Designing a minibinder against a DUF4375 protein

How can one small protein satisfy the backbone of an exposed strand while also covering the greasy side chains of neighbouring helices? That is the problem at this site on the DUF4375 domain-containing protein from Planococcus salinus. All structures and binding effects here come from computation rather than measurement.

The target sequence is: MLYGSKKDSLPEEEVLEYWFNGEETMEKNFLYNGIFMSLLVPNAKAYEFTMDGFSLSFKRKDMIQQLEETFADFPTDEAAWDQQAIQEFIDRNHESIKEMVNSAEQRKDFFQQGPLTPPLK

Our 68-residue starting binder is: SEVEEVAELLRVVLRKINRLQKRDDPEKPVSEATNEVKRLIRKFKGSAVSVDLDPDKKQSLTIEFEND

The two are predicted to dock like this:
Amino acid sequence: MLYGSKKDSLPEEEVLEYWFNGEETMEKNFLYNGIFMSLLVPNAKAYEFTMDGFSLSFKRKDMIQQLEETFADFPTDEAAWDQQAIQEFIDRNHESIKEMVNSAEQRKDFFQQGPLTPPLK
Amino acid sequence: SEVEEVAELLRVVLRKINRLQKRDDPEKPVSEATNEVKRLIRKFKGSAVSVDLDPDKKQSLTIEFEND
């Protein structure tokens, strides 16, 4: 089950700006860790990232769909359990992952087109 | 417990991948942590695990698993 902020009833537009502001460490950490948990924990169903009473969550399958579109060599099926395939993916793509995570434009594009749901009202 | 064991392993992995985020060179520990993660989580029968990402900022990540 996915949770939004229970602290207040902020307008959705303000919540999206807070979570996806280019300078916010929270959005960067969530995306970076979400990508890696999707990569490293193939039998996960969903993730919920919580920070300071706010939460953001996604289903792994939605993240994988977006990751496969972004990274053609993303390990799937049996490759997702193969240590060598995973390490090779990291070696090839880590710089691009860092660039995506650190770019406000790419984060917004990724989330708007991808599997992540904005924080719930 | 099994939940605590998985949570500690994931915490170690998360620290290593976040260190990689701050640096530009891959490290052997990420590869080793990948192997350990695969071994333990493939056998994990619990429904969810929560790990603390940054105690100072009260950041956490909860992972729900496909177990019935």

The binder pairs its second strand with the target's strand, while its two helices meet target residues including Tyr32, Phe36, Leu40 and Trp81. Each round makes one or two swaps in the running best.

We begin with Lys38His, in the binder's second helix. The modelled interface improves, and we keep it. Both residues lie against target Trp81, but histidine adds a hydrogen bond to the backbone of target Leu40. That bond may outweigh losses elsewhere, including a salt bridge.

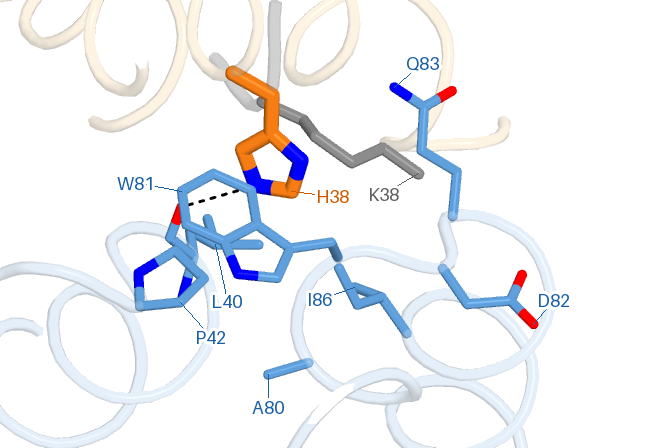
Lys38His near target Leu40 and Trp81, with the old side chain gray, the new one orange and target residues blue. Here and below, any dashes link polar atoms that lie close in one sampled model; a bond that most other predictions lack is treated as absent in the text.

Round two combines Ile41Gln and Arg42Val in the same helix. The pair is predicted to be deleterious and is dropped. Both positions let go of target Trp81, and glutamine also loses target Val41. Uncovering this hydrophobic patch is a plausible cost, though we cannot apportion the blame.

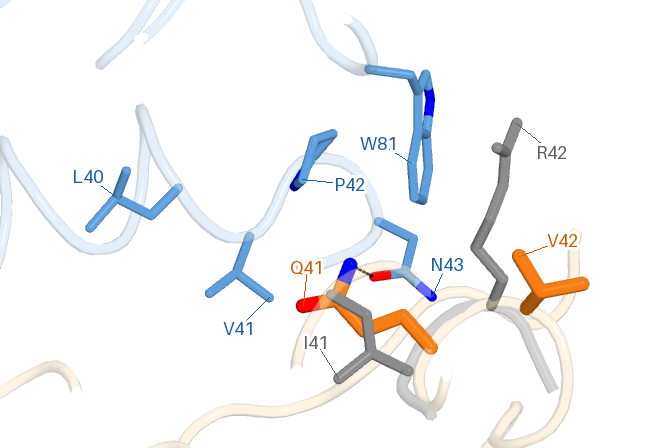
Ile41Gln and Arg42Val near target Val41, Asn43 and Trp81.

Next, His38Trp with Leu61Lys is expected to reduce affinity, so neither stays. Tryptophan retains the bond to target Leu40 and touches more surface. Lysine, on the second strand, trades target Met37 and Tyr47 for hydrogen bonds to target Asn29 and Asn33. A charge may sit poorly in these greasy surroundings, but the bulky tryptophan could also contribute.

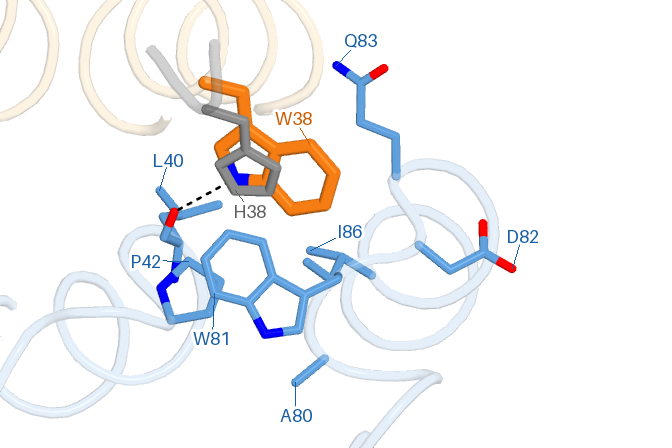
His38Trp near target Leu40, Pro42 and Trp81.

Thr34Val, in the second helix, is predicted to be neutral, leaving the running best unchanged. These similarly shaped residues both rest on target Leu40, suggesting that threonine's hydroxyl adds little.

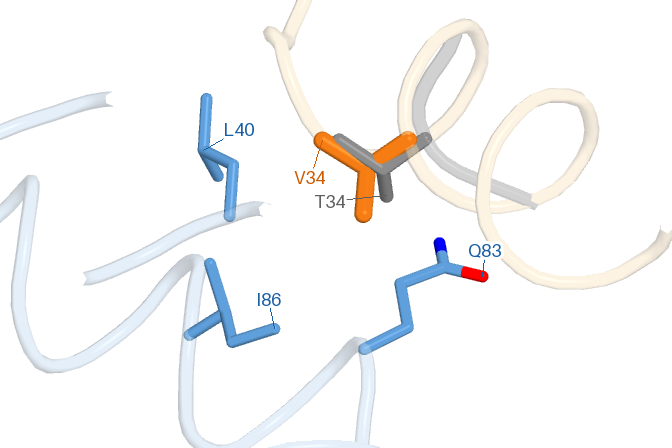
Thr34Val near target Leu40, Gln83 and Ile86.

In the first helix, Ile17Val is predicted to be harmless, but is not adopted. Though a carbon smaller, valine still meets target Tyr32 and Phe36 and keeps the backbone hydrogen bond to Tyr32.

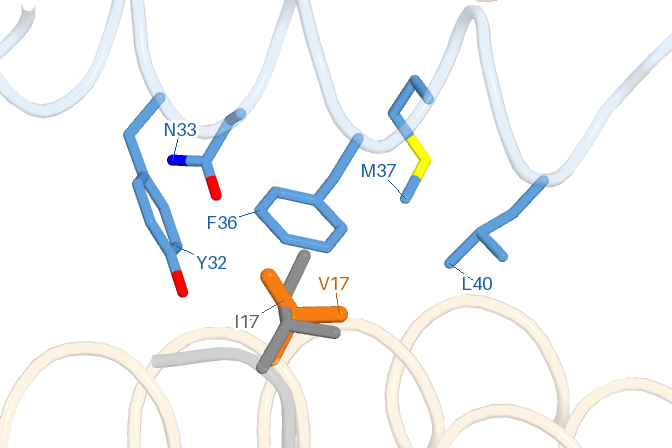
Ile17Val near target Tyr32 and Phe36.

Round six brings Val30Ala and Phe65Leu. This design is less likely to bind, by the model, and we discard it. In the binder's loop, alanine loses target Leu40 and only grazes Ile90. On the strand, leucine touches target Ala44 in place of Val41. Either smaller side chain could leave hydrophobic surface poorly covered.

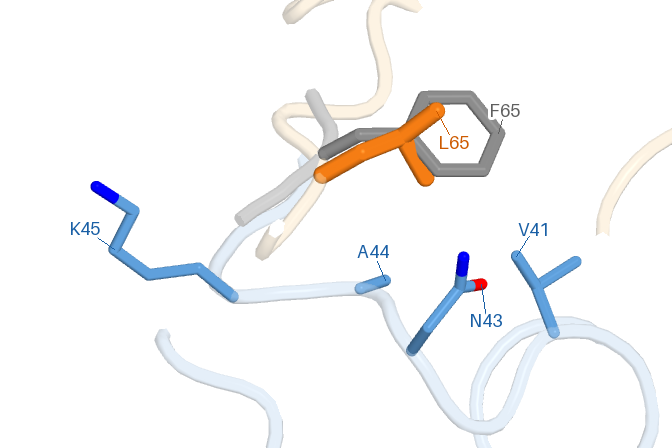
Phe65Leu near target Val41, Asn43 and Ala44.

With Val30Gln and Glu64Tyr, the modelled interface holds level, and we keep neither. Glutamine has no lasting hold on the target, although binder Pro29 takes over against target Ile90. Tyrosine preserves the strand pairing and adds a hydrogen bond to target Glu48. Gains and losses may cancel, or both may be small.

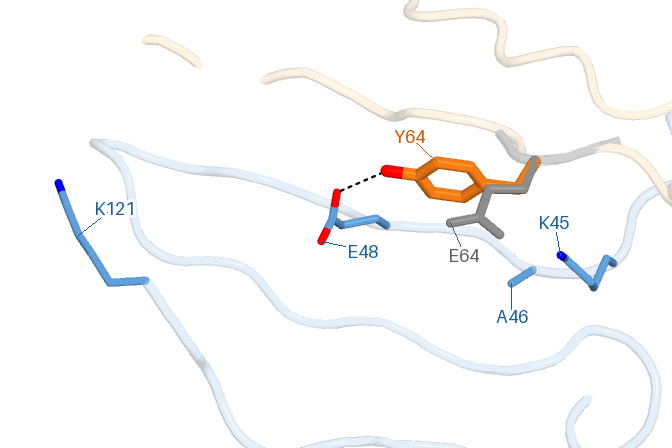
Glu64Tyr near target Lys45, Ala46 and Glu48.

Ser47Val, in the binder's first strand, is predicted to be beneficial and joins the running best. Neither residue makes sustained contact with the target, so contacts do not explain this. Valine's general preference for strands might help the binder's own fold.

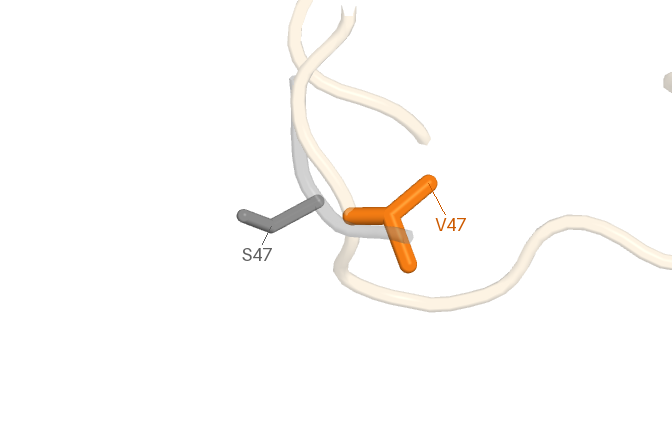
Ser47Val, with no target residue close enough to draw.

Round nine tests Lys57Gly, in the loop between the binder's strands. Affinity is expected to stay about the same, and lysine remains. It only brushes target Thr25, and glycine has no regular partner, so there seems little to lose.

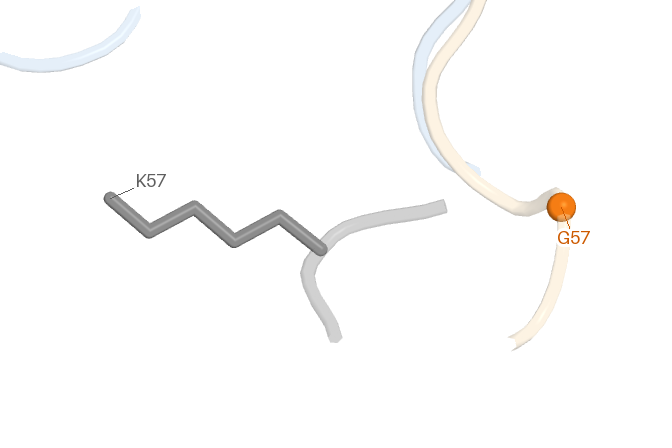
Lys57Gly, with the old binder laid onto the new pose and no target residue close enough to draw.

Together, Thr34Leu and Val49Ile are predicted to be neutral and are set aside. Leucine keeps target Leu40 and reaches Gln83, while binder position 49 stays out of the interface. Binder Ser31 loses its own contact with that glutamine, so packing may simply be redistributed.

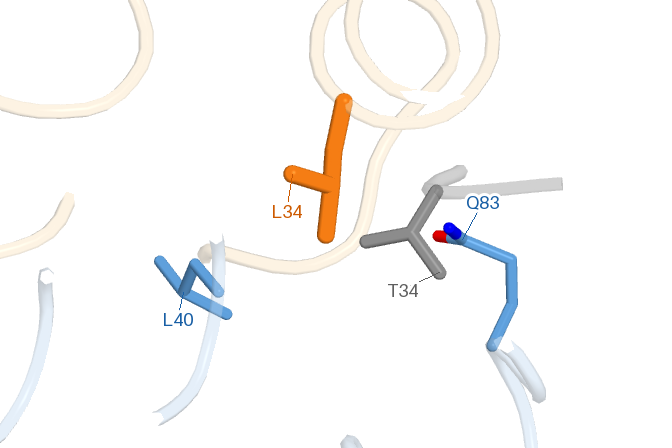
Thr34Leu near target Leu40 and Gln83.

Now take Leu10Phe and Leu20Asn, both in the first helix. The modelled interface deteriorates, and both leucines stay. Phenylalanine settles against target Met37 and Val41, which leucine hardly reaches, but binder Ile63 loses its contact with that valine. The polar asparagine largely gives up target His94. Crowding at one position or lost packing at the other could be responsible.

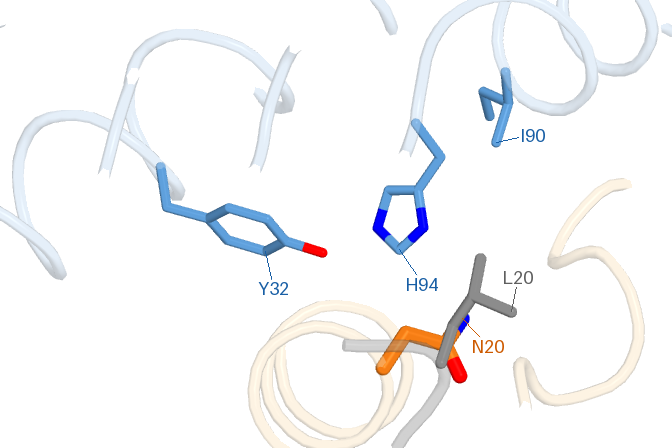
Leu20Asn near target Tyr32, Ile90 and His94.

Round twelve pairs Thr34Leu with Asp56Leu. This is expected to enhance affinity, and both go forward. Binder Leu34 again spans target Leu40 and Gln83. Where aspartate had no stable partner, binder Leu56 lies against target Ser9 and Leu10, bonding backbone to backbone with the latter. Its neighbour Lys57 now engages target Trp19. Since the earlier pair containing Thr34Leu brought no gain, the newly seated loop is the likelier explanation, although Asp56Leu is not tested alone.

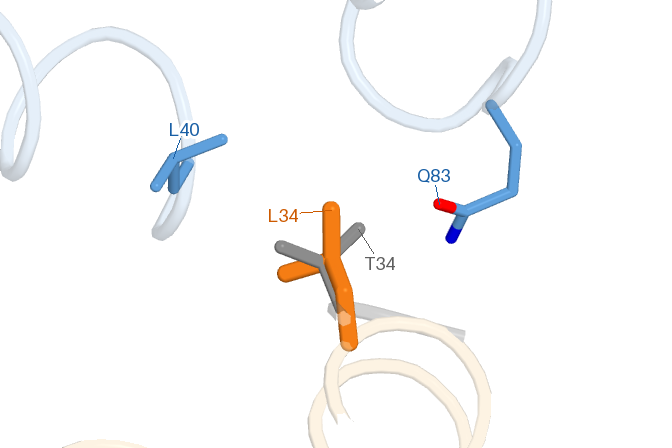
Thr34Leu near target Leu40 and Gln83, with the old binder laid onto the new pose.

Gln59Leu, on the second strand, leaves the design about as likely to bind, by the model, and is not retained. Leucine gains target Phe30 but cannot make glutamine's hydrogen bond to target Asn29, and binder Leu56 loses its backbone bond. Added hydrophobic contact seems to offset the lost polar links.

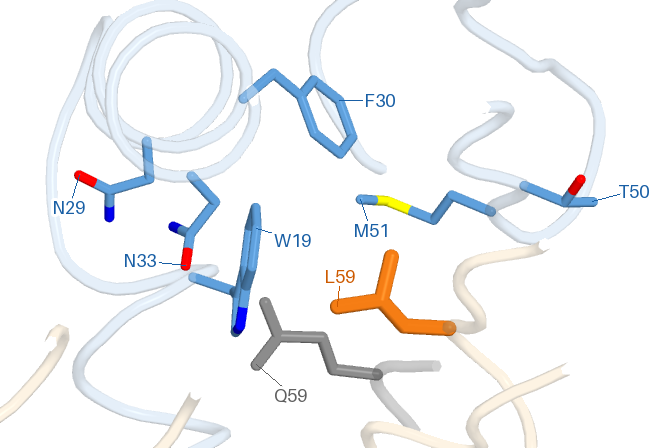
Gln59Leu near target Trp19, Asn29, Phe30 and Met51.

The combination of Leu20Met and Leu53Ile is predicted to be helpful and becomes the running best. The target partners are unchanged: His94 for position 20, and Phe49 for position 53 on the first strand. Binder Ile63 regains target Val41, while other contacts lapse. A subtly better fit is possible, but the contacts give no clear reason, and neither swap can claim the credit.

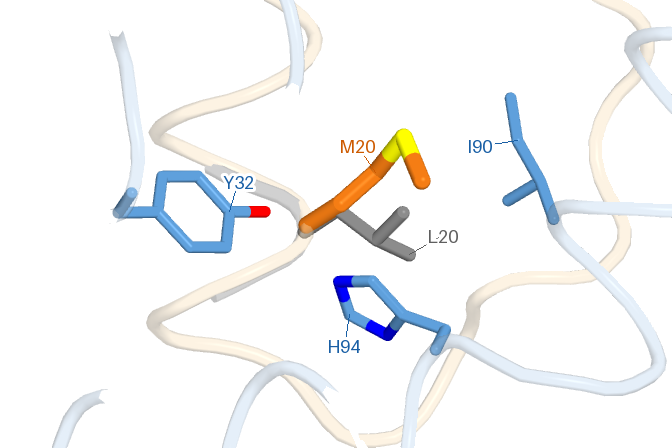
Leu20Met near target Tyr32, Ile90 and His94.

For Ile17Met with Thr62His, the predicted effect is neutral, and we adopt neither. Methionine still covers target Tyr32 and Phe36. Binder position 62 pairs with target Glu48 through the backbone, which histidine supplies just as threonine does.

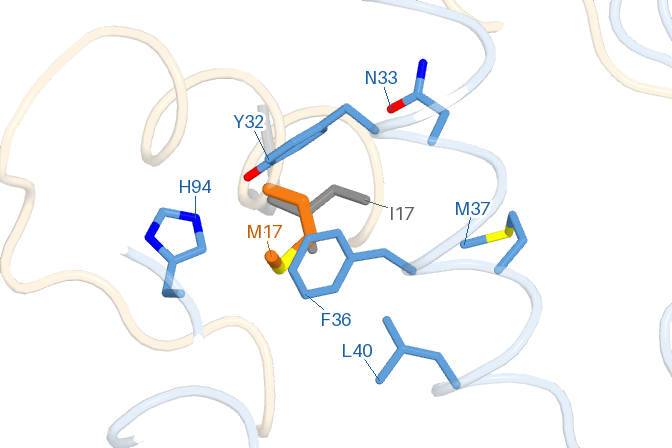
Ile17Met near target Tyr32, Phe36 and Met37.

Round sixteen, Ile17Gly, is predicted to be harmful, so isoleucine stays. Glycine loses target Phe36 and scarcely meets Tyr32, while binder Met20 comes off target His94. Since valine and methionine are tolerated, this position appears to need a hydrophobic side chain more than an exact shape. Glycine may also loosen the helix.

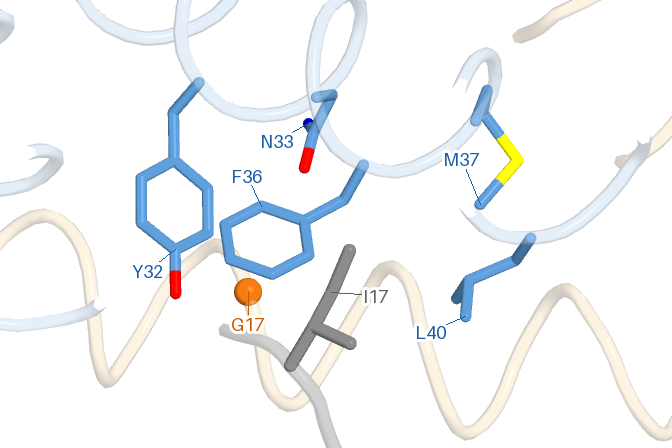
Ile17Gly near target Tyr32, Asn33 and Phe36.

The overall best is therefore the design from round fourteen, carrying Leu20Met, Thr34Leu, Lys38His, Ser47Val, Leu53Ile and Asp56Leu. By the model, it is far more likely to bind than the start, and its interface is confidently predicted.

Its sequence is: SEVEEVAELLRVVLRKINRMQKRDDPEKPVSEALNEVHRLIRKFKGVAVSVDIDPLKKQSLTIEFEND

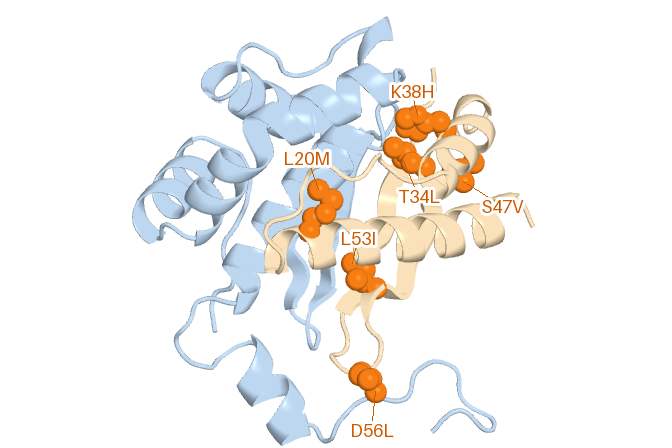
The whole final complex, with the target pale blue, the binder pale orange and side chains that differ from the start as orange spheres.

So what does this target want? The predictions favor a binder whose residues 60, 62, 64 and 66 pair with the target's backbone, while the intervening Leu61, Ile63 and Phe65 cover target Met37, Val41, Tyr47 and Phe49. From the binder's helices, they favor hydrophobic side chains at 17 against target Tyr32 and Phe36, at 20 against His94, and at 41 against Val41 and Trp81. Histidine suits binder position 38, where it both packs and hydrogen bonds. Valine at 47 is favored away from the interface, as is leucine at 56, alongside leucine at 34, with its loop seated against target Leu10 and Trp19.

The clearest thing to avoid, by these predictions, is removing the side chain at binder position 17. Paired swaps also caution, less certainly, against polar residues at 20 and 41, a charge at 61 and a smaller side chain at 65. Extra contacts alone are a poor guide, because several designs gain them without any predicted benefit.